Minibinder design against a phage protein from Pseudomonadota

A methionine at the end of a helix marked one edge of the binding site on this target, a phage protein from Pseudomonadota. From there the site ran along the helix's largely hydrophobic face, across a short strand, and onto a second, more polar helix.

Target sequence: MASRLIISIDPGLTGAIAALVDGAPGPVIDMPLQTVGESQEVDARAIALFIRASRDMNPGAAVSGVIERVRAMPPKRGPDGKEERKAGPQSSFNFGDHYGKAKAVFELLGVPYLRAEPASWKRWFGLTNQGKDAARLLAIQRFPSAADQLTRKKDNGRADALLIGLYGDSQLRGGA

Starting binder, 75 residues: MKKINFNVKLTEEEKEELRELQKKLHKLQSKLWQKYIEVYYEDGDEATPERKEVFMMMWIVRRALRIIQEILESQ

Here is the predicted structure of the unmutated complex.
């Protein structure tokens, strides 16, 4: 039976990429970035190299991608009724650009991929309406061998990538 | 992979030592993937000598992690 290699992407500048093999965690890194002028962007070539290395390390594995679906994000109200961080038109455009770059890497490498709806994967894990700390703590419990890479609040992207990957693996196995 | 069944069982302390080593090696694995993507890639099919060496280290660490997991799963 061929191994399953899942390449999981939490998109955006604070996201991450992970590889999972048969549901077990492999490498996880923060989203690789490149500097373009005075700004940072997702580094598509680095994403491609991560995927290539992962395929080369898992010869014969069935490779699939999972990426969290990005949509325009309207302002949200906090518990005190104040508007949380506003996602303006330029921020939404940039996020879409980063998301598009990541998807293009899967497409160019011929990797079939699933777009995971945020609400769907969070519901699958029982994380609906919970903060990012809850997801990170769950990832530590589910992936104890990776726990040392998940200990800080800034590691939320890594945790999400791992959970998104596990969710996608379950969907691809159950979709028959 | 076929599970190995050992008659000898490790103590909880010995298993915890393996889990701590596993976590450290897993972190190194991620750092090596990071290093691999940072190493210059030339056009065409050739990898630089530096990338080839990083890739060999990635294999070594991956094998070490697999060995540790096999021991833990046998317990």
């Amino acid at each position: 039976m061929a191994s399953r290699l899942i390449i999981s992407i939490d998109p955006g500048l604070t996201g991450a990429i992970a590889a999972l093999v048969d549901g077990a965690p492999g490498p996880v890194i923060d989203m690789p970035l490149q500097t373009v002028g005075e700004s940072q962007e997702v580094d598509a070539r680095a994403i491609a190299l991560f995927i290539r290395a992962s395929r080369d390390m898992n010869p014969g594995a069935a490779v699939s991608g999972v990426i969290e679906r990005v949509r325009a994000m309207p302002p949200k109200r906090g518990p005190d009724g104040k508007e949380e961080r506003k996602a303006g038109p330029q921020s939404s455009f940039n996020f879409g650009d980063h998301y598009g770059k990541a998807k293009a890497v899967f497409e160019l490498l011929g990797v079939p991929y699933l777009r995971a709806e945020p609400a769907s994967w969070k519901r699958w894990f029982g994380l609906t309406n919970q903060g990012k700390d809850a997801a990170r703590l769950l990832a530590i419990q589910r992936f104890p061998s990776a726990a040392d890479q998940l200990t800080r609040k800034k590691d939320n992207g890594r945790a999400d990538a791992l959970l998104i990957g596990l969710y996608g693996d379950s969907q691809l196995r159950g979709g028959a | 992979m076929k599970k190995i069944n050992f008659n000898v069982k490790l103590t909880e302390e010995e298993k915890e030592e393996l889990r701590e080593l596993q976590k450290k090696l897993h972190k190194l694995q991620s750092k090596l993937w990071q290093k691999y993507i940072e190493v210059y890639y030339e056009d065409g099919d050739e990898a630089t000598p530096e990338r080839k060496e990083v890739f060999m280290m990635m294999w070594i660490v991956r094998r070490a992690l697999r060995i540790i997991q096999e021991i833990l799963e046998s317990q």

All structures and outcomes here were computed, and none was checked by experiment. The binder's first helix spanned the site, while its second lay against target M57. Each design added mutations to the best binder so far, called the parent sequence, and was compared with it. Mutations were carried forward only where stated.

Design 1. K23->E/I37->L changed two residues in the binder's first helix. K23 had rested against target S145 and D148, and I37 against target A46, L49 and F50. Applied to the parent sequence, the pair was predicted to strongly disfavor binding. The binder took a different pose, and neither new residue kept a stable contact. Glutamate may have been repelled by target D148, or leucine may have fitted the hydrophobic patch poorly.

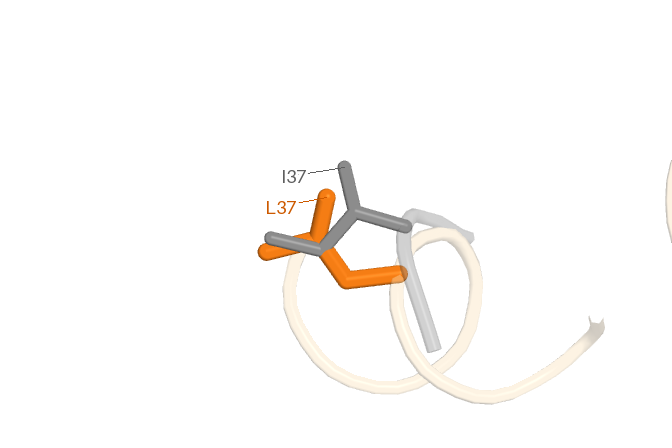
I37->L, with the old binder overlaid on the new pose, the old side chain gray and the new one orange; target residues, blue in the close-ups, were too distant to draw here. In every panel, a dashed line is a polar contact in that particular model; only those that persist from model to model count as bonds in the text.

Design 2. H26->Y/Y41->E altered both ends of the first helix's contact face. H26 had touched target P25, S145 and A146 and hydrogen-bonded to target Q149 and the P25 and G26 backbone. Y41 had leaned on target R45. With these mutations, the modelled complex seemed more loosely bound. Y26 retained only the P25 bond and the P25 and S145 contacts, while E41 found no lasting partner. Tyrosine was perhaps too large for histidine's polar niche, and glutamate may have been unwelcome near target D43.

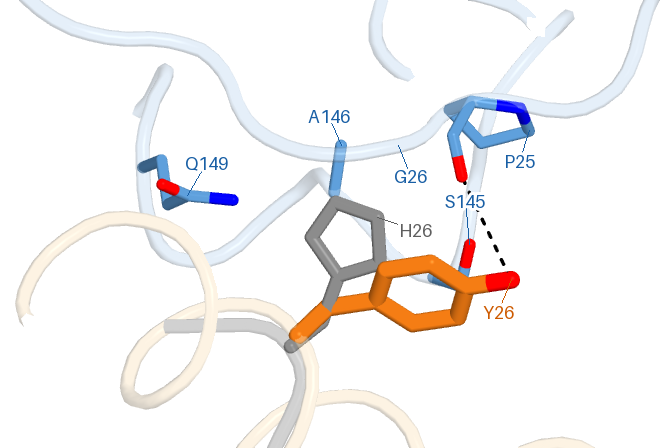
H26->Y with target P25, G26, S145, A146 and Q149.

Design 3. Q34->M/Y36->L/Y41->V put three aliphatic residues in the first helix. Q34 had grazed target I29, Y36 had lain on target A53, and Y41 on target R45. The variant was predicted to bind less tightly than the parent sequence. M34 settled against target I29, but L36 only brushed target L49 and A53, and V41 lost touch. The shorter, branched side chains probably covered the target helix less well.

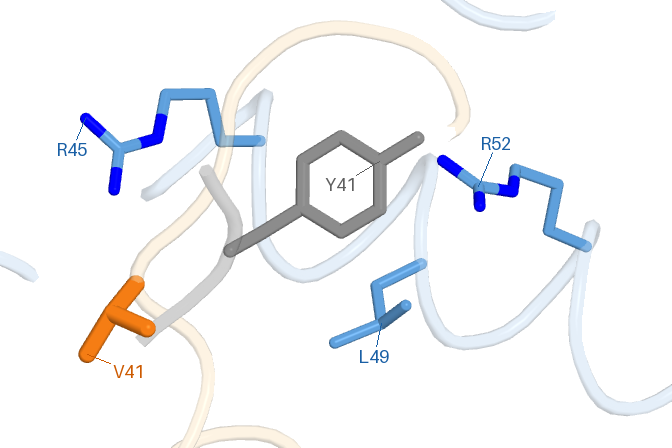
Y41->V with target R45, L49 and R52.

Design 4. T48->S/F55->W/W59->K changed a binder loop and the second helix. T48 had had no regular partner, F55 had touched target D56 and M57, and W59 had touched target M57. Under this variant, interaction with the target was predicted to be favored, and it became the parent sequence. W55 covered target A53 as well as D56 and M57, K59 still lay against M57, and S48 stayed clear. Binder R62 lost its bond to the target M57 backbone. The broader ring at 55 plausibly helped, although no mutation was tested alone.

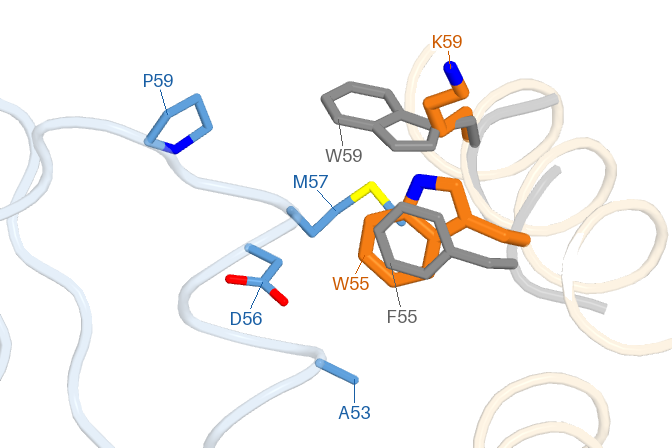
F55->W and W59->K with target A53, D56, M57 and P59.

Design 5. H26->R/Q29->L replaced two binder residues facing the target strand. H26 had hydrogen-bonded to the strand's backbone and to target Q149, and Q29 had sat against target G26 and P27. The predicted outcome for engagement of the target was a large loss. The binder could not be placed reliably, so there were no contacts to explain it. One possibility was that the long, charged arginine did not fit between the strand and the polar helix.

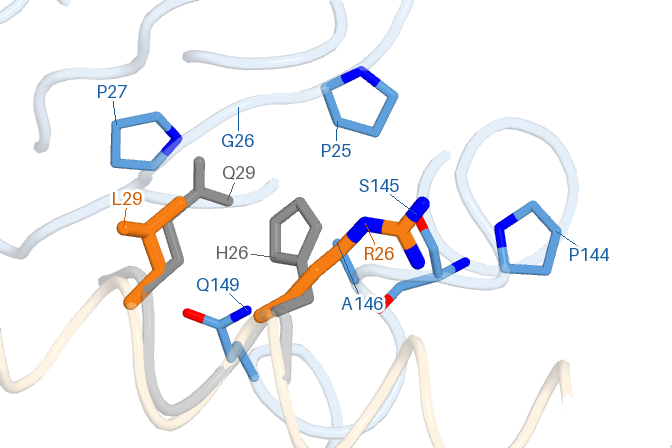
H26->R and Q29->L, overlaid on the parent's pose, with target P25, G26, P27, P144, S145, A146 and Q149.

Design 6. K23->I/Y40->L made two first-helix positions aliphatic. K23 had touched target S145 and D148, while Y40 had lain on target L49 and hydrogen-bonded to target R52. Computed against the parent sequence, the outcome was essentially flat for binding. I23 kept both contacts and L40 kept L49. The bond to R52 disappeared, but binder E46 formed a salt bridge with that arginine, possibly compensating. Position 23 apparently did not need a positive charge.

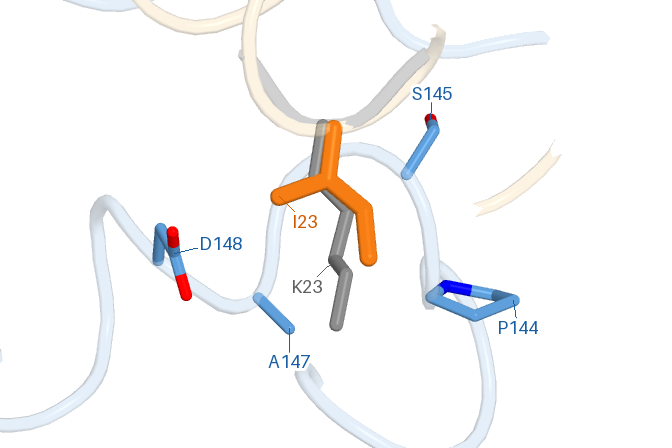
K23->I with target P144, S145, A147 and D148.

Design 7. K27->R/Y41->A swapped one basic residue for another and removed a ring. Binder K27 had rested on target Q149, and in this parent Y41 had touched and hydrogen-bonded to target D43 and R45. Applied to the parent sequence, the pair was predicted to be about binding-neutral. R27 held the same contact, and A41 only skimmed R45. The tyrosine's interactions probably added little, as often happens at an interface's wet rim.

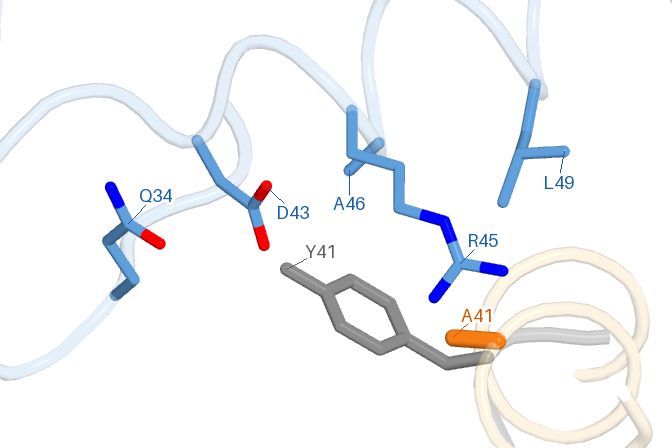
Y41->A with target Q34, D43, R45, A46 and L49.

Design 8. Q22->Y/K27->R changed two binder residues facing the polar helix, where Q22 had touched target S145 and K27 target Q149. With both mutations, the modelled complex seemed about as tightly bound. Each new side chain kept its predecessor's partner, suggesting that these positions had room for larger groups but offered them little extra to grip.

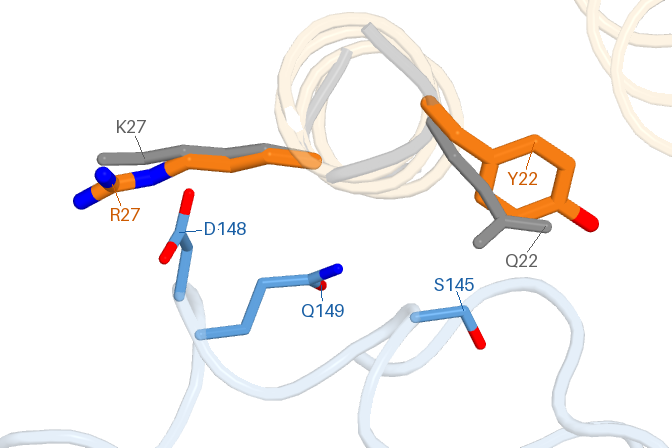
K27->R and Q22->Y with target S145, D148 and Q149.

Design 9. Q29->I/Y36->R/Y40->I ran along the first helix. Q29 had contacted target G26 and P27, Y36 target A53, and Y40 target L49 and R52. The variant was predicted to bind far less tightly than the parent sequence. I29 and R36 made no persistent contact, and I40 kept only L49. Arginine was probably a poor cover for a nonpolar patch beside target R52, though lost packing on the strand could also have mattered.

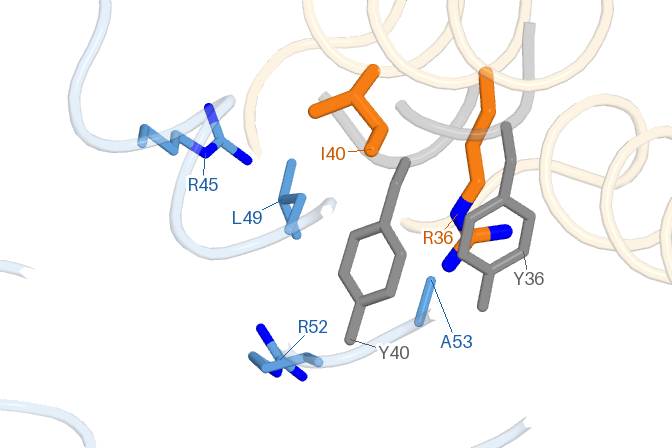
Y40->I and Y36->R with target R45, L49, R52 and A53.

Design 10. Y36->I/W55->L removed an aromatic ring from each binder helix. Both rings had touched target A53, and W55 had also covered target D56 and M57. Under this variant, interaction with the target was predicted to be strongly disfavored. I36 scarcely reached A53, and L55 retained only M57. The pose shifted, and binder Q22 and K23 left target S145. Because alanine protrudes so little, the smaller replacements probably left a gap over it.

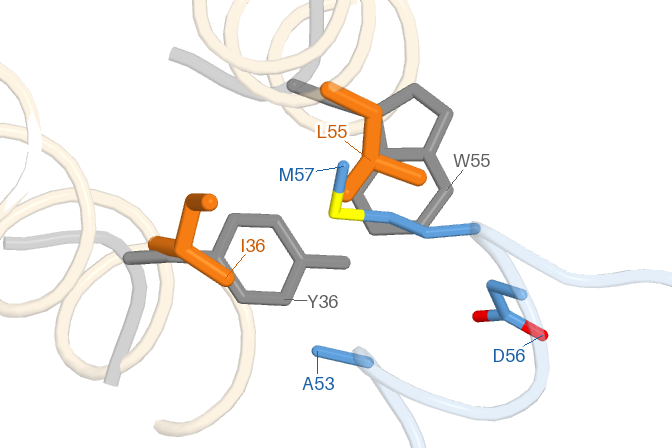
W55->L and Y36->I with target A53, D56 and M57.

Design 11. Y36->M/Y40->F/M58->A involved both binder helices. Y36 had lain on target A53, Y40 had engaged target L49 and R52, and M58 had touched target M57. The predicted outcome for engagement of the target was little or no change. M36 reached both A53 and M57, F40 stayed on L49 without the bond to R52, and A58 made only glancing contact. A long, flexible, nonpolar chain could apparently stand in for the ring at 36.

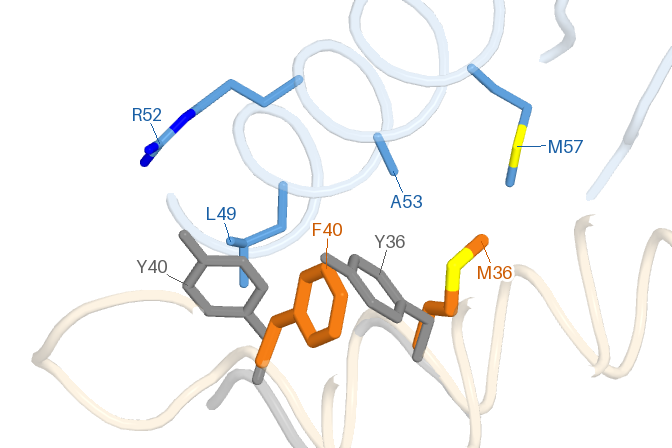
Y40->F and Y36->M with target L49, R52, A53 and M57.

Design 12. K23->R/K27->R/Y36->I introduced two arginines and a branched residue. K23 had touched target S145 and D148, K27 target Q149, and Y36 target A53. Computed against the parent sequence, the outcome was strongly negative for binding. Both arginines kept the old contacts, and R23 added a salt bridge to D148, but I36 again hardly met A53. That made isoleucine, shared with design 10, the likeliest cause.

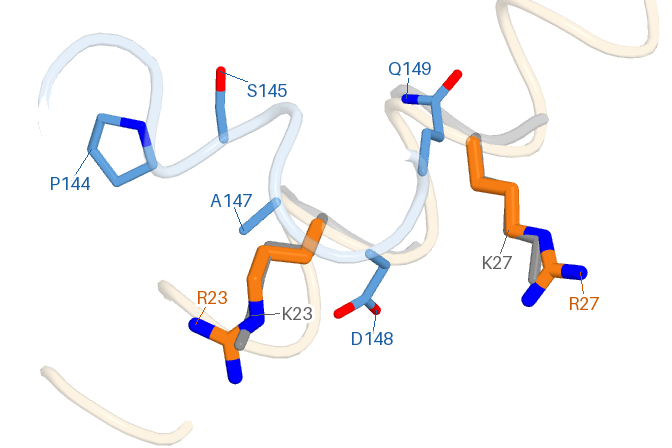
K23->R and K27->R with target P144, S145, A147, D148 and Q149.

Design 13. S30->W/Q34->V changed the middle of the first helix. S30 had hydrogen-bonded to the target V28 backbone and to target Q149, and Q34 had rested on target I29 in this parent. Applied to the parent sequence, the pair was predicted to strongly disfavor binding. No trustworthy pose emerged. Tryptophan probably could not fit where a small hydroxyl had bridged two parts of the target, although valine's role remained unknown.

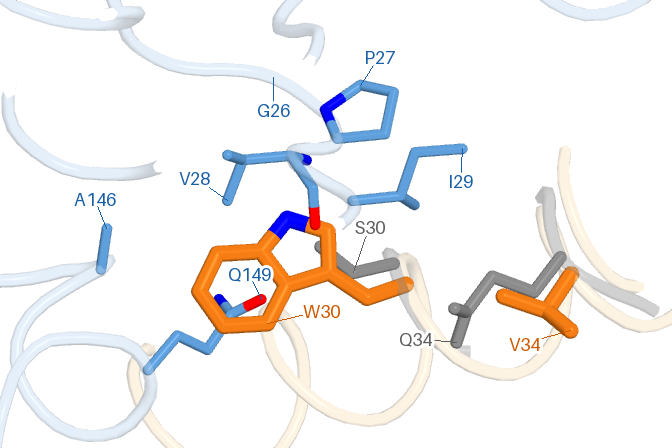
S30->W and Q34->V, overlaid on the parent's pose, with target G26, P27, V28, I29, A146 and Q149.

Design 14. W33->M/Y41->L replaced two first-helix aromatics. W33 had touched target P27, F50, A53 and M57 and hydrogen-bonded to target S54, while Y41 had engaged target D43 and R45. With these mutations, the modelled complex seemed more tightly bound, and the variant became the parent sequence. M33 kept P27, F50 and A53, and L41 lay against target R45 and L49. Binder H26 gained bonds to target S145, lost the one to P25, and now bonded to Q149 through its backbone. Flexible methionine may have let the helix settle, or leucine may have improved hydrophobic packing; the two were not separated.

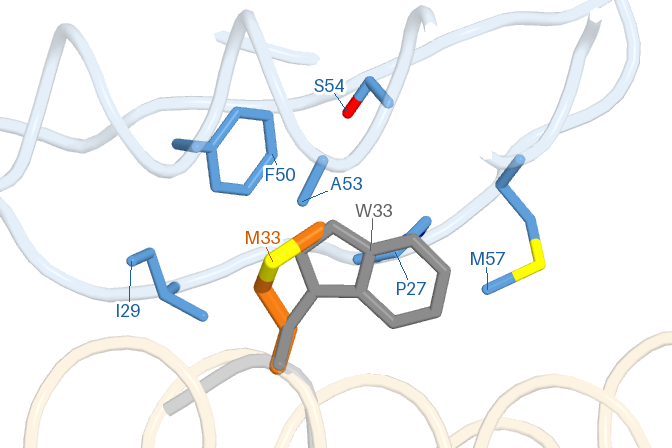
W33->M with target P27, I29, F50, A53, S54 and M57.

Design 15. S30->F/Y40->K introduced a ring and a charge. Binder S30 had bonded to target V28 and Q149, and Y40 had lain on target L49. The variant was predicted to bind far less tightly than the parent sequence. F30 touched target V28, I29, Q149 and R158 but formed neither hydrogen bond, and K40 had no stable partner. Binder K23 and K27 lost target D148 and Q149, respectively. The ring may have wedged the surfaces apart, and lysine probably suited the hydrophobic L49 poorly.

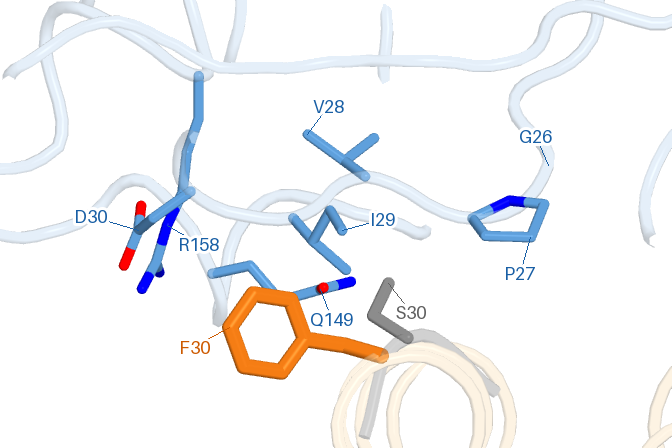
S30->F with target G26, P27, V28, I29, D30, Q149 and R158.

Design 16. K2->E/K23->R/R62->N was spread across the binder. K2 had made no regular contact, K23 had touched target S145 and D148, and R62 had touched target M57 and hydrogen-bonded to target N58. Under this variant, interaction with the target was predicted to be largely unaffected. E2 stayed clear, R23 added a salt bridge to D148, and N62 kept only M57. The gain and loss were either both small or cancelled out.

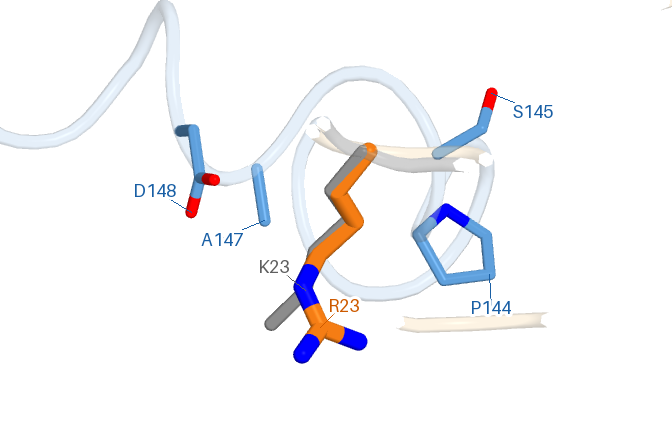
K23->R with target P144, S145, A147 and D148.

Design 17. K23->R/H26->S changed neighboring turns of the first helix. K23 had touched target S145 and D148, and H26 had contacted target P25, G26, S145, A146 and Q149. The predicted outcome for engagement of the target was no appreciable change. R23 again paired with D148, while S26 bonded only to Q149, through both side chain and backbone. A small polar residue apparently sufficed here, although the salt bridge could have masked a cost.

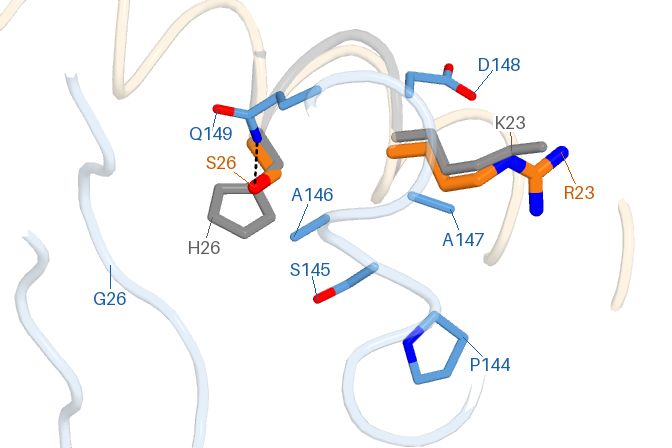
H26->S and K23->R with target G26, P144, S145, A146, A147, D148 and Q149.

Design 18. K23->R/D45->E made two conservative swaps. K23 had touched target S145 and D148, while D45, in a binder loop, had had no lasting partner. Computed against the parent sequence, the outcome was about flat for binding. E45 stayed clear and R23 formed its salt bridge. That ion pair probably added little because water competes well for exposed charges.

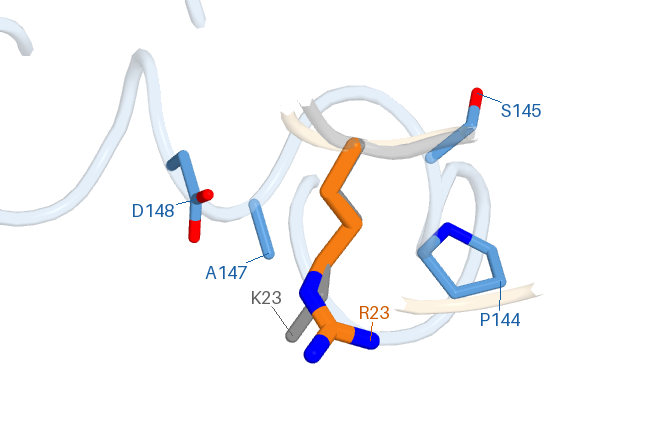
K23->R with target P144, S145, A147 and D148.

The best binder was design 14, carrying W33->M/Y41->L/T48->S/F55->W/W59->K. Its interface was modelled with confidence, and its predicted binding was far better than that of the starting binder.

Final sequence: MKKINFNVKLTEEEKEELRELQKKLHKLQSKLMQKYIEVYLEDGDEASPERKEVWMMMKIVRRALRIIQEILESQ

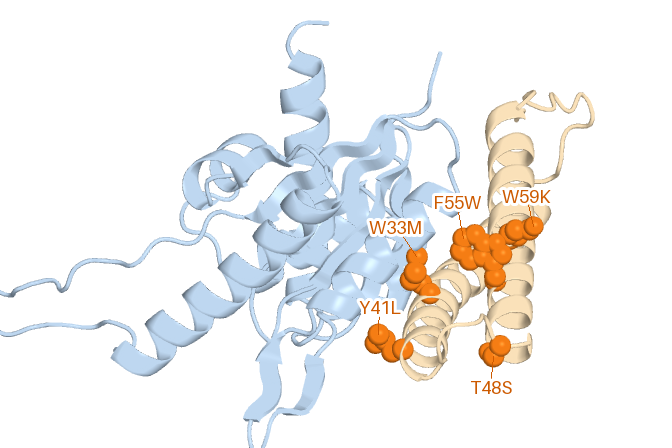
The final complex, with the target pale blue, the binder pale orange, and side chains that differ from the start as orange spheres.

The predictions favored a hydrophobic core over target P27, A46, L49, F50, A53 and M57, supplied by binder M33, I37, L41 and W55. Binder position 36 appeared to need a long nonpolar or aromatic side chain, tyrosine or methionine, and position 40 accepted tyrosine, phenylalanine or leucine. Against the target strand and Q149, the predictions favored Q29, a small hydrogen-bonding serine at 30, and histidine or serine at 26. Binder positions 22, 23, 27, 58 and 62 were more forgiving, and a salt bridge to target D148 brought no clear gain.

Because mutations came in groups, the warnings remained inferences. The predictions argued against aromatics at binder position 30, tyrosine or arginine at 26, aliphatic replacements at 29, leucine at 37 or 55, and branched side chains at 36. They also disfavored acids at 23 or 41 and basic residues at 36 or 40.